Reshaping a nanobody interface with ClpS

The target was ClpS, the bacterial adapter protein of the ATP-dependent Clp protease. All structures and outcomes described here were computed from models of the interface, and none was measured.

Target sequence: MSKQNLEEIIQTGIADTELSTEISTAIKRPRKYKVLLLNDDYTPMDFVVEVLKHFFHLNEEVAIQVMLQVHFQGKGVCGVFTRDIAETKVALVNEYARMNQHPLLSSMEPE

Starting nanobody: QVQLQESGGGLVQPGGSLRLSCAASGFTLRDSMTSWVRQAPGEGREWVSVIMPGSSKTYYVDSVKGRFTIARDNVKNTLYLLMDSLKSDDTAVYYCAKDEDGGYFGGLRYWGQGTQVTVSS

Residues are numbered sequentially along each chain, not by an antibody scheme. In the starting model, the nanobody's CDR3 loop placed Phe105 in a pocket bordered by target Asn39, Asp40, Met45, Val48, Met67, Val70 and His71, while its backbone hydrogen-bonded to target Asp41, Thr43 and Met45. Binder Met33, Ser35, Trp47 and Val50 gathered around target Phe72, and Lys57 and Tyr59 of CDR2 reached target Glu61. This design was the first reference, meaning the best design so far, on which each round was built.

1. With tryptophan in place of both Val50 and Phe105, the nanobody underperformed badly in silico. Val50 had rested against target Leu68 and Phe72, and Phe105 had occupied the pocket, but the variant could not be placed reliably. The larger rings may have crowded either site.

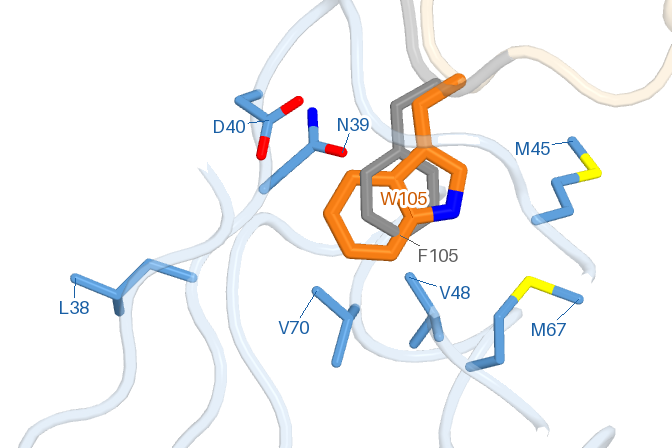
Tryptophan in place of Phe105, with the old side chain gray, the new one orange and target residues, including Met45, Val48 and Met67, blue. Only one of the repeated predictions is pictured each time, with dashes for its possible hydrogen bonds; a bond that most other predictions lack is treated as absent in the text.

2. Arginine in place of Tyr59 and isoleucine in place of Gly106 sent predicted affinity sharply down. Tyr59 had hydrogen-bonded to target Glu61 and covered Ile64 and Leu68, while Gly106 had bonded to the backbone of target Asp41. No dependable pose emerged, so lost aromatic packing and a hindered CDR3 turn are only possible explanations.

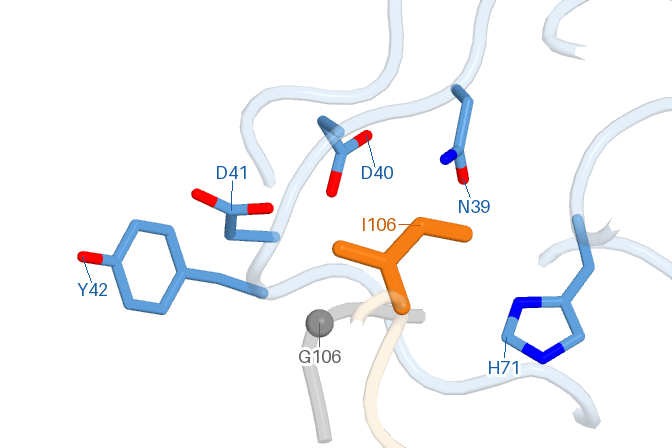
Isoleucine in place of Gly106, overlaid on the reference pose near target Asp40, Asp41 and His71.

3. A variant with threonine in place of Met33 and tyrosine in place of Phe105 was predicted to bind far more weakly. Its position on ClpS was uncertain. Threonine may have been too short to reproduce Met33's contacts with target Met45 and Phe72, and tyrosine's hydroxyl may have fitted poorly in the largely nonpolar pocket.

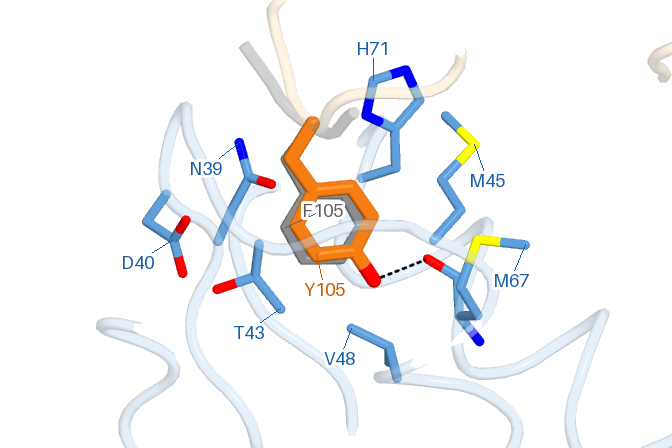
Tyrosine in place of Phe105, among target Asn39, Met45, Val48 and Met67.

4. The modelled interface deteriorated greatly with tryptophan in place of Tyr104 and tyrosine in place of Gly106. Trp104 extended the old contact with target Pro44 to Tyr42 and Thr43. However, Tyr106 leaned on target Asp41 without glycine's backbone hydrogen bond, and binder Phe105 lost touch with target Asp40. Added surface apparently could not compensate for a disturbed loop.

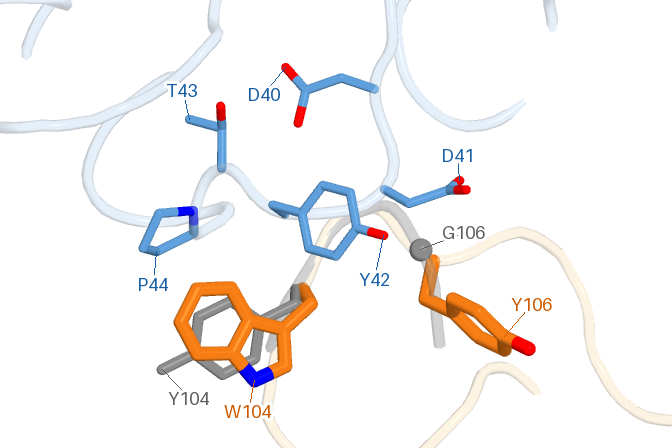
Tryptophan in place of Tyr104 and tyrosine in place of Gly106, beside target Asp40 through Pro44.

5. Aspartate in place of Lys57, together with lysine in place of Gly106, was expected to reduce affinity severely. The salt bridge to target Glu61 disappeared, as would be likely when an acid replaces a base. Lys106 only grazed target Asp41 and His71, giving up the backbone bond to Asp41, and binder Trp47 parted from target Gln73.

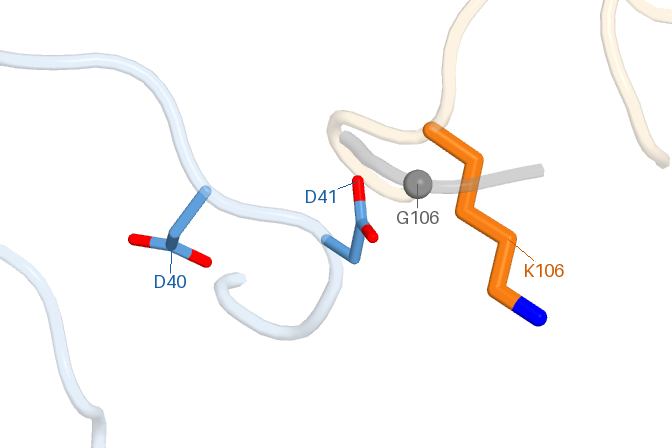
Lysine in place of Gly106, next to target Asp40 and Asp41.

6. Isoleucine in place of Tyr104 and valine in place of Phe105 left predicted affinity essentially unchanged. Ile104 lay against target Asp41, Tyr42 and Thr43 instead of Pro44. Val105 no longer reached target Met45 or Met67, but kept the backbone bond to Thr43 and contact with Val48, Val70 and His71. An aromatic ring thus seemed dispensable in the pocket. The starting design remained the reference.

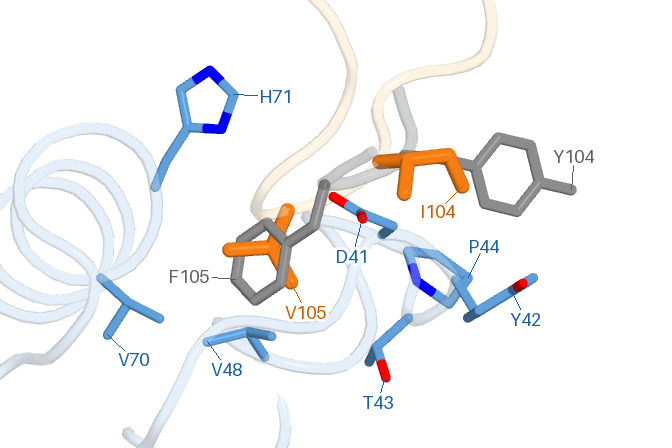
Valine in place of Phe105 and isoleucine in place of Tyr104, with target Tyr42, Thr43, Val48 and Val70.

7. Given tryptophan in place of Tyr104 and lysine in place of Phe105, the design heavily underperformed the reference in silico. The original residues had touched target Pro44 and the pocket, respectively, but the new contacts could not be assigned with confidence. Burying lysine's charge among hydrophobic side chains was a plausible cost.

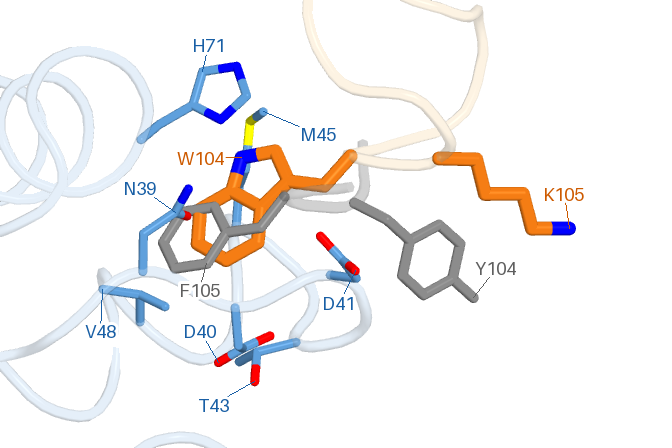
Lysine in place of Phe105 and tryptophan in place of Tyr104, superimposed on the reference pose near target Asp40, Thr43 and Met45.

8. Predicted affinity fell with methionine in place of Ser35 and glutamine in place of Phe105. Met35 still touched target Phe72. Gln105 kept the backbone bonds to target Thr43 and His71 and hydrogen-bonded to Asn39, but lost contact with Val70. Farther away, binder Lys57 and Tyr59 lost their polar links to target Glu61. Those losses, or the cost of burying an amide, may have outweighed the new bonding.

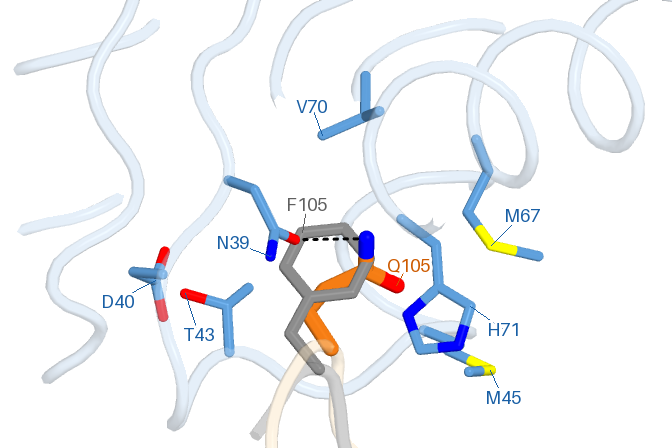
Glutamine in place of Phe105, surrounded by target Asn39, Thr43, Met45 and His71.

9. Tyrosine in place of Met33 and isoleucine in place of Gly103 made the modelled interface deteriorate markedly. Tyr33 still met target Met45 and Phe72, and Ile103 retained the backbone bond to Met45. Elsewhere, binder Trp47 lost target Gln73, while binder Gly106 gained a backbone bond to target Asp40. These modest shifts do not explain so large a decline.

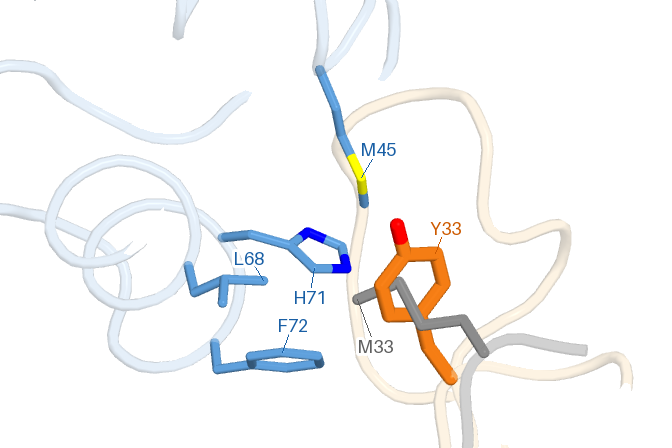
Tyrosine in place of Met33, near target Met45, Leu68 and Phe72.

10. Much weaker binding was predicted for tyrosine in place of Phe105 combined with glutamine in place of Arg109. Arg109 had hydrogen-bonded to target His71 and lain against Phe72. As in round 3, modelling gave no trustworthy arrangement, which cast suspicion on the shared Tyr105, although neither round tested it alone.

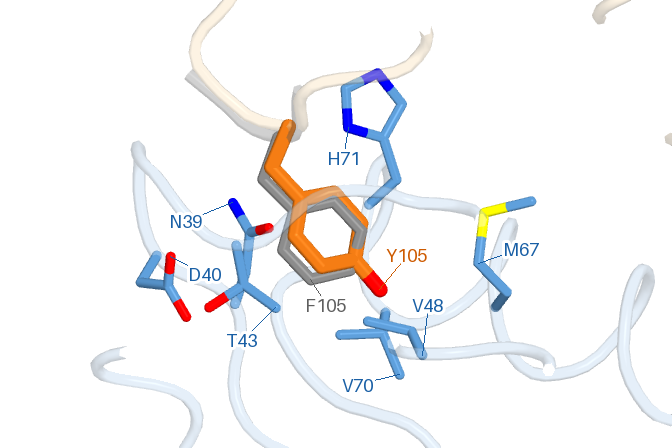
Tyrosine in place of Phe105, shown with target Val48, Met67, Val70 and His71.

11. With arginine in place of Tyr104 and methionine in place of Phe105, predicted affinity rose sharply. Arg104 kept the contact with target Pro44, lay along Tyr42 and hydrogen-bonded to that residue's backbone. Met105 touched target Met45, Val48, Met67, Val70 and His71, preserved the backbone bonds and added one to Asn39. Its flexible, nonpolar chain may have fitted the pocket more easily than a rigid ring, though the credit belongs to the pair. This variant became the reference.

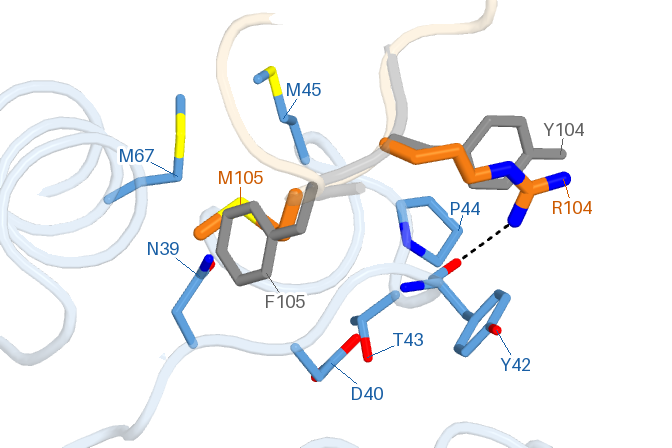
Methionine in place of Phe105 and arginine in place of Tyr104, with target Asn39, Tyr42, Pro44 and Met67.

12. Alanine in place of Lys57 and aspartate in place of Tyr59 underperformed the new reference in silico by a wide margin. The salt bridge and hydrogen bond to target Glu61 vanished, and Asp59 touched target Gln65 instead of Ile64 and Leu68. Binder Tyr60 also lost its backbone bond to Gln65. A shorter, more acidic CDR2 surface probably matched this part of the helix poorly.

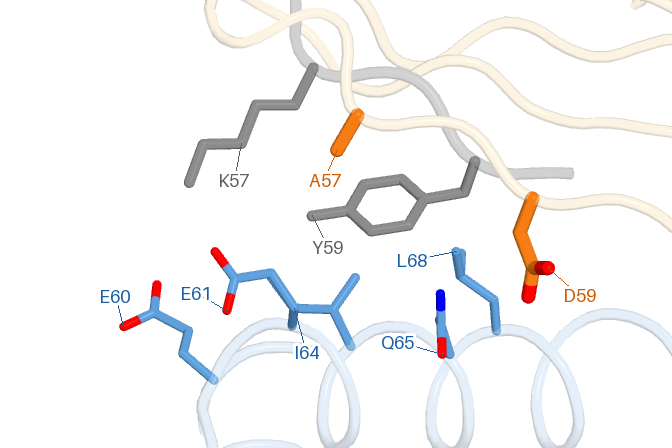
Aspartate in place of Tyr59 and alanine in place of Lys57, opposite target Glu61, Ile64 and Gln65.

13. Leucine in place of both Met33 and Val50 was expected to reduce affinity greatly. Leu33 kept target Met45 and Leu50 kept target Leu68, but both lost target Phe72, as did binder Ser35. Target Glu61 exchanged its bonds with binder Lys57 and Tyr59 for a salt bridge with binder Lys65. The nanobody seemed to have shifted, suggesting that shape mattered here as well as hydrophobicity.

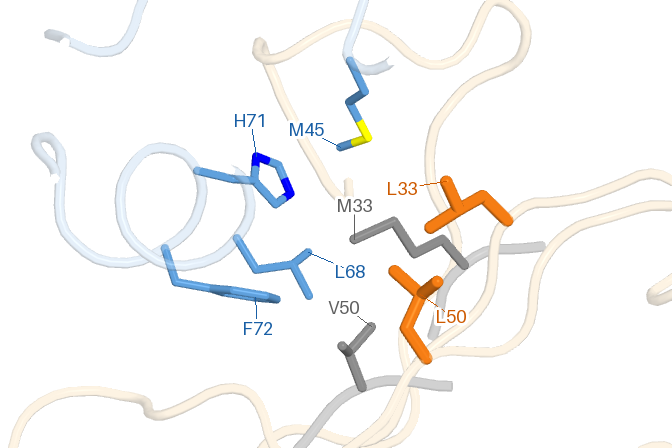
Leucine in place of Met33 and Val50, around target Met45, Leu68 and Phe72.

14. A variant with aspartate in place of Ser56 and proline in place of Leu108 was predicted to bind far more tightly. Position 56 in CDR2 had no lasting target contact before or after, and Pro108 in CDR3 touched target Phe72 as leucine had. In the framework, Arg45 gained a backbone hydrogen bond with target Gln73, and Trp47 reached target Gln65 and bonded to Gln69, although binder Met105 lost its backbone bonds to target Asn39 and His71. Proline may have stiffened CDR3 in a favorable shape, but its effect was not isolated. Both substitutions joined the reference.

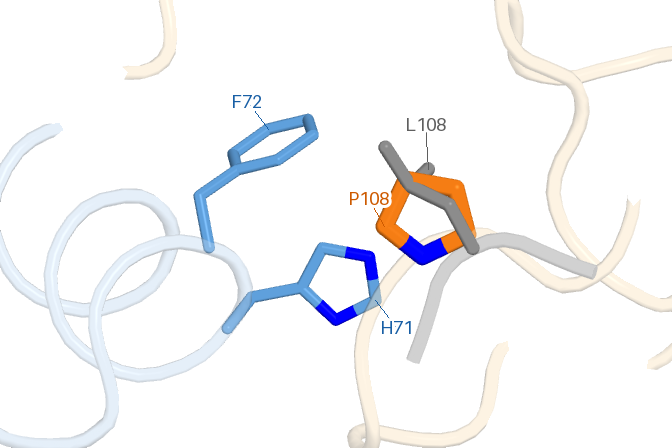
Proline in place of Leu108, beside target His71 and Phe72.

15. The modelled interface deteriorated with threonine in place of Asp99 and asparagine in place of Gly106. Thr99 preserved the hydrogen bond to target His71. Gly106 had by now been bonding through its backbone to target Asn39, Asp40 and His71, whereas Asn106 merely rested on Asp41. Binder Gly107 also lost its bonds to His71. Met105 regained those lost in round 14, apparently too little to offset the disruption.

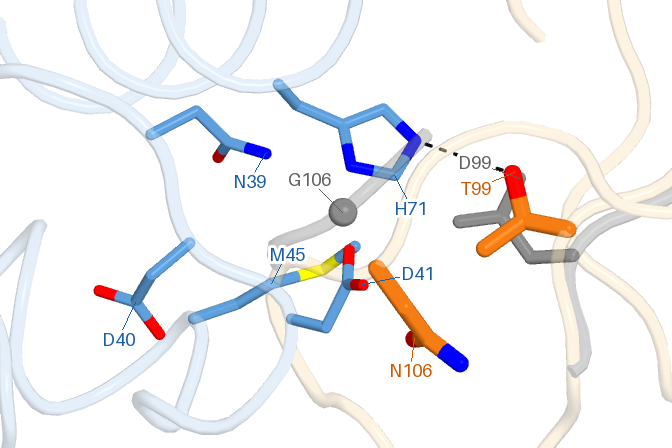
Asparagine in place of Gly106 and threonine in place of Asp99, near target Asn39, Asp40, Asp41 and His71.

16. Predicted affinity fell steeply with arginine in place of Ser35 and leucine in place of Met105. Leu105 stayed in the pocket but touched target Asn39 and Asp40 rather than Met45 and Met67. Arg35 still met target Phe72, yet binder Met33 lost that contact, and binder Arg45 and Trp47 lost their links to target Gln73 and Gln65, respectively. Either arginine's bulk and charge or leucine's branched shape could have been responsible.

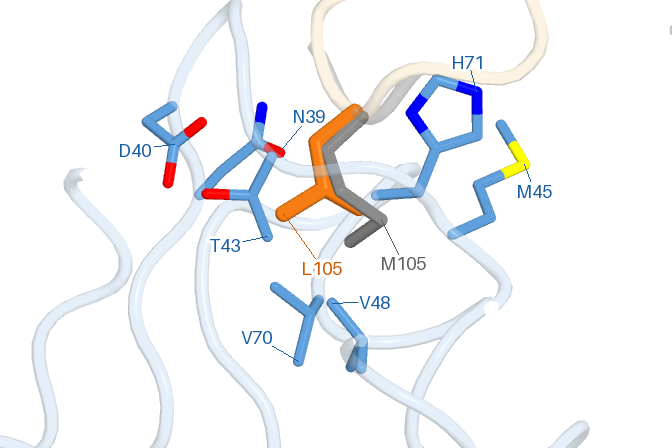
Leucine in place of Met105, among target Asn39, Asp40, Met45 and Val70.

The best design overall came from round 14 and far outperformed the start in silico. It carried aspartate in place of Ser56, arginine in place of Tyr104, methionine in place of Phe105 and proline in place of Leu108.

Final nanobody: QVQLQESGGGLVQPGGSLRLSCAASGFTLRDSMTSWVRQAPGEGREWVSVIMPGSDKTYYVDSVKGRFTIARDNVKNTLYLLMDSLKSDDTAVYYCAKDEDGGRMGGPRYWGQGTQVTVSS

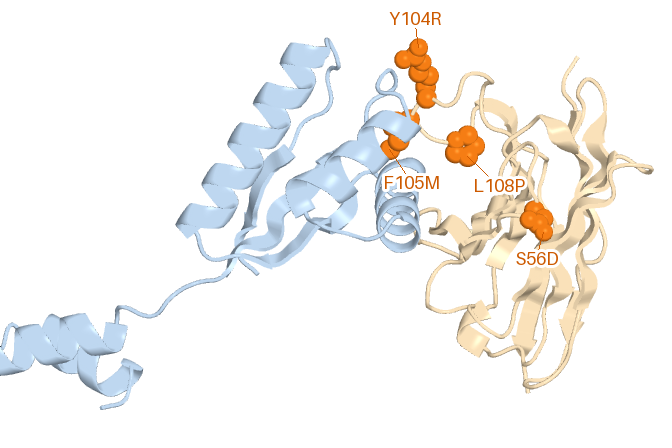
The final complex, with ClpS pale blue, the nanobody pale orange and side chains that differ from the start as orange spheres.

Because substitutions came in pairs, the preferences of ClpS at single positions remain inferences. The predictions favored a nonpolar side chain at binder position 105, best of all a methionine reaching target Met45, Val48, Met67 and Val70, accompanied by Arg104 bonding to the backbone of target Tyr42. Phenylalanine and valine were workable at 105, whereas designs with tryptophan, tyrosine, lysine, glutamine or leucine there lost ground. Around this anchor, the models favored glycine at 103 and 106, where the backbone did the bonding, and Pro108 together with Asp56.

Along the target's helical surface, the predictions favored keeping binder Met33, a small Ser35, Trp47 and Val50 around target Phe72, with a positive Lys57 and an aromatic, hydrogen-bonding Tyr59 facing target Glu61. They argued against adding bulk around Phe72, putting acids at binder positions 57 or 59, and trading the backbone hydrogen bonds of Gly106 for side-chain contact.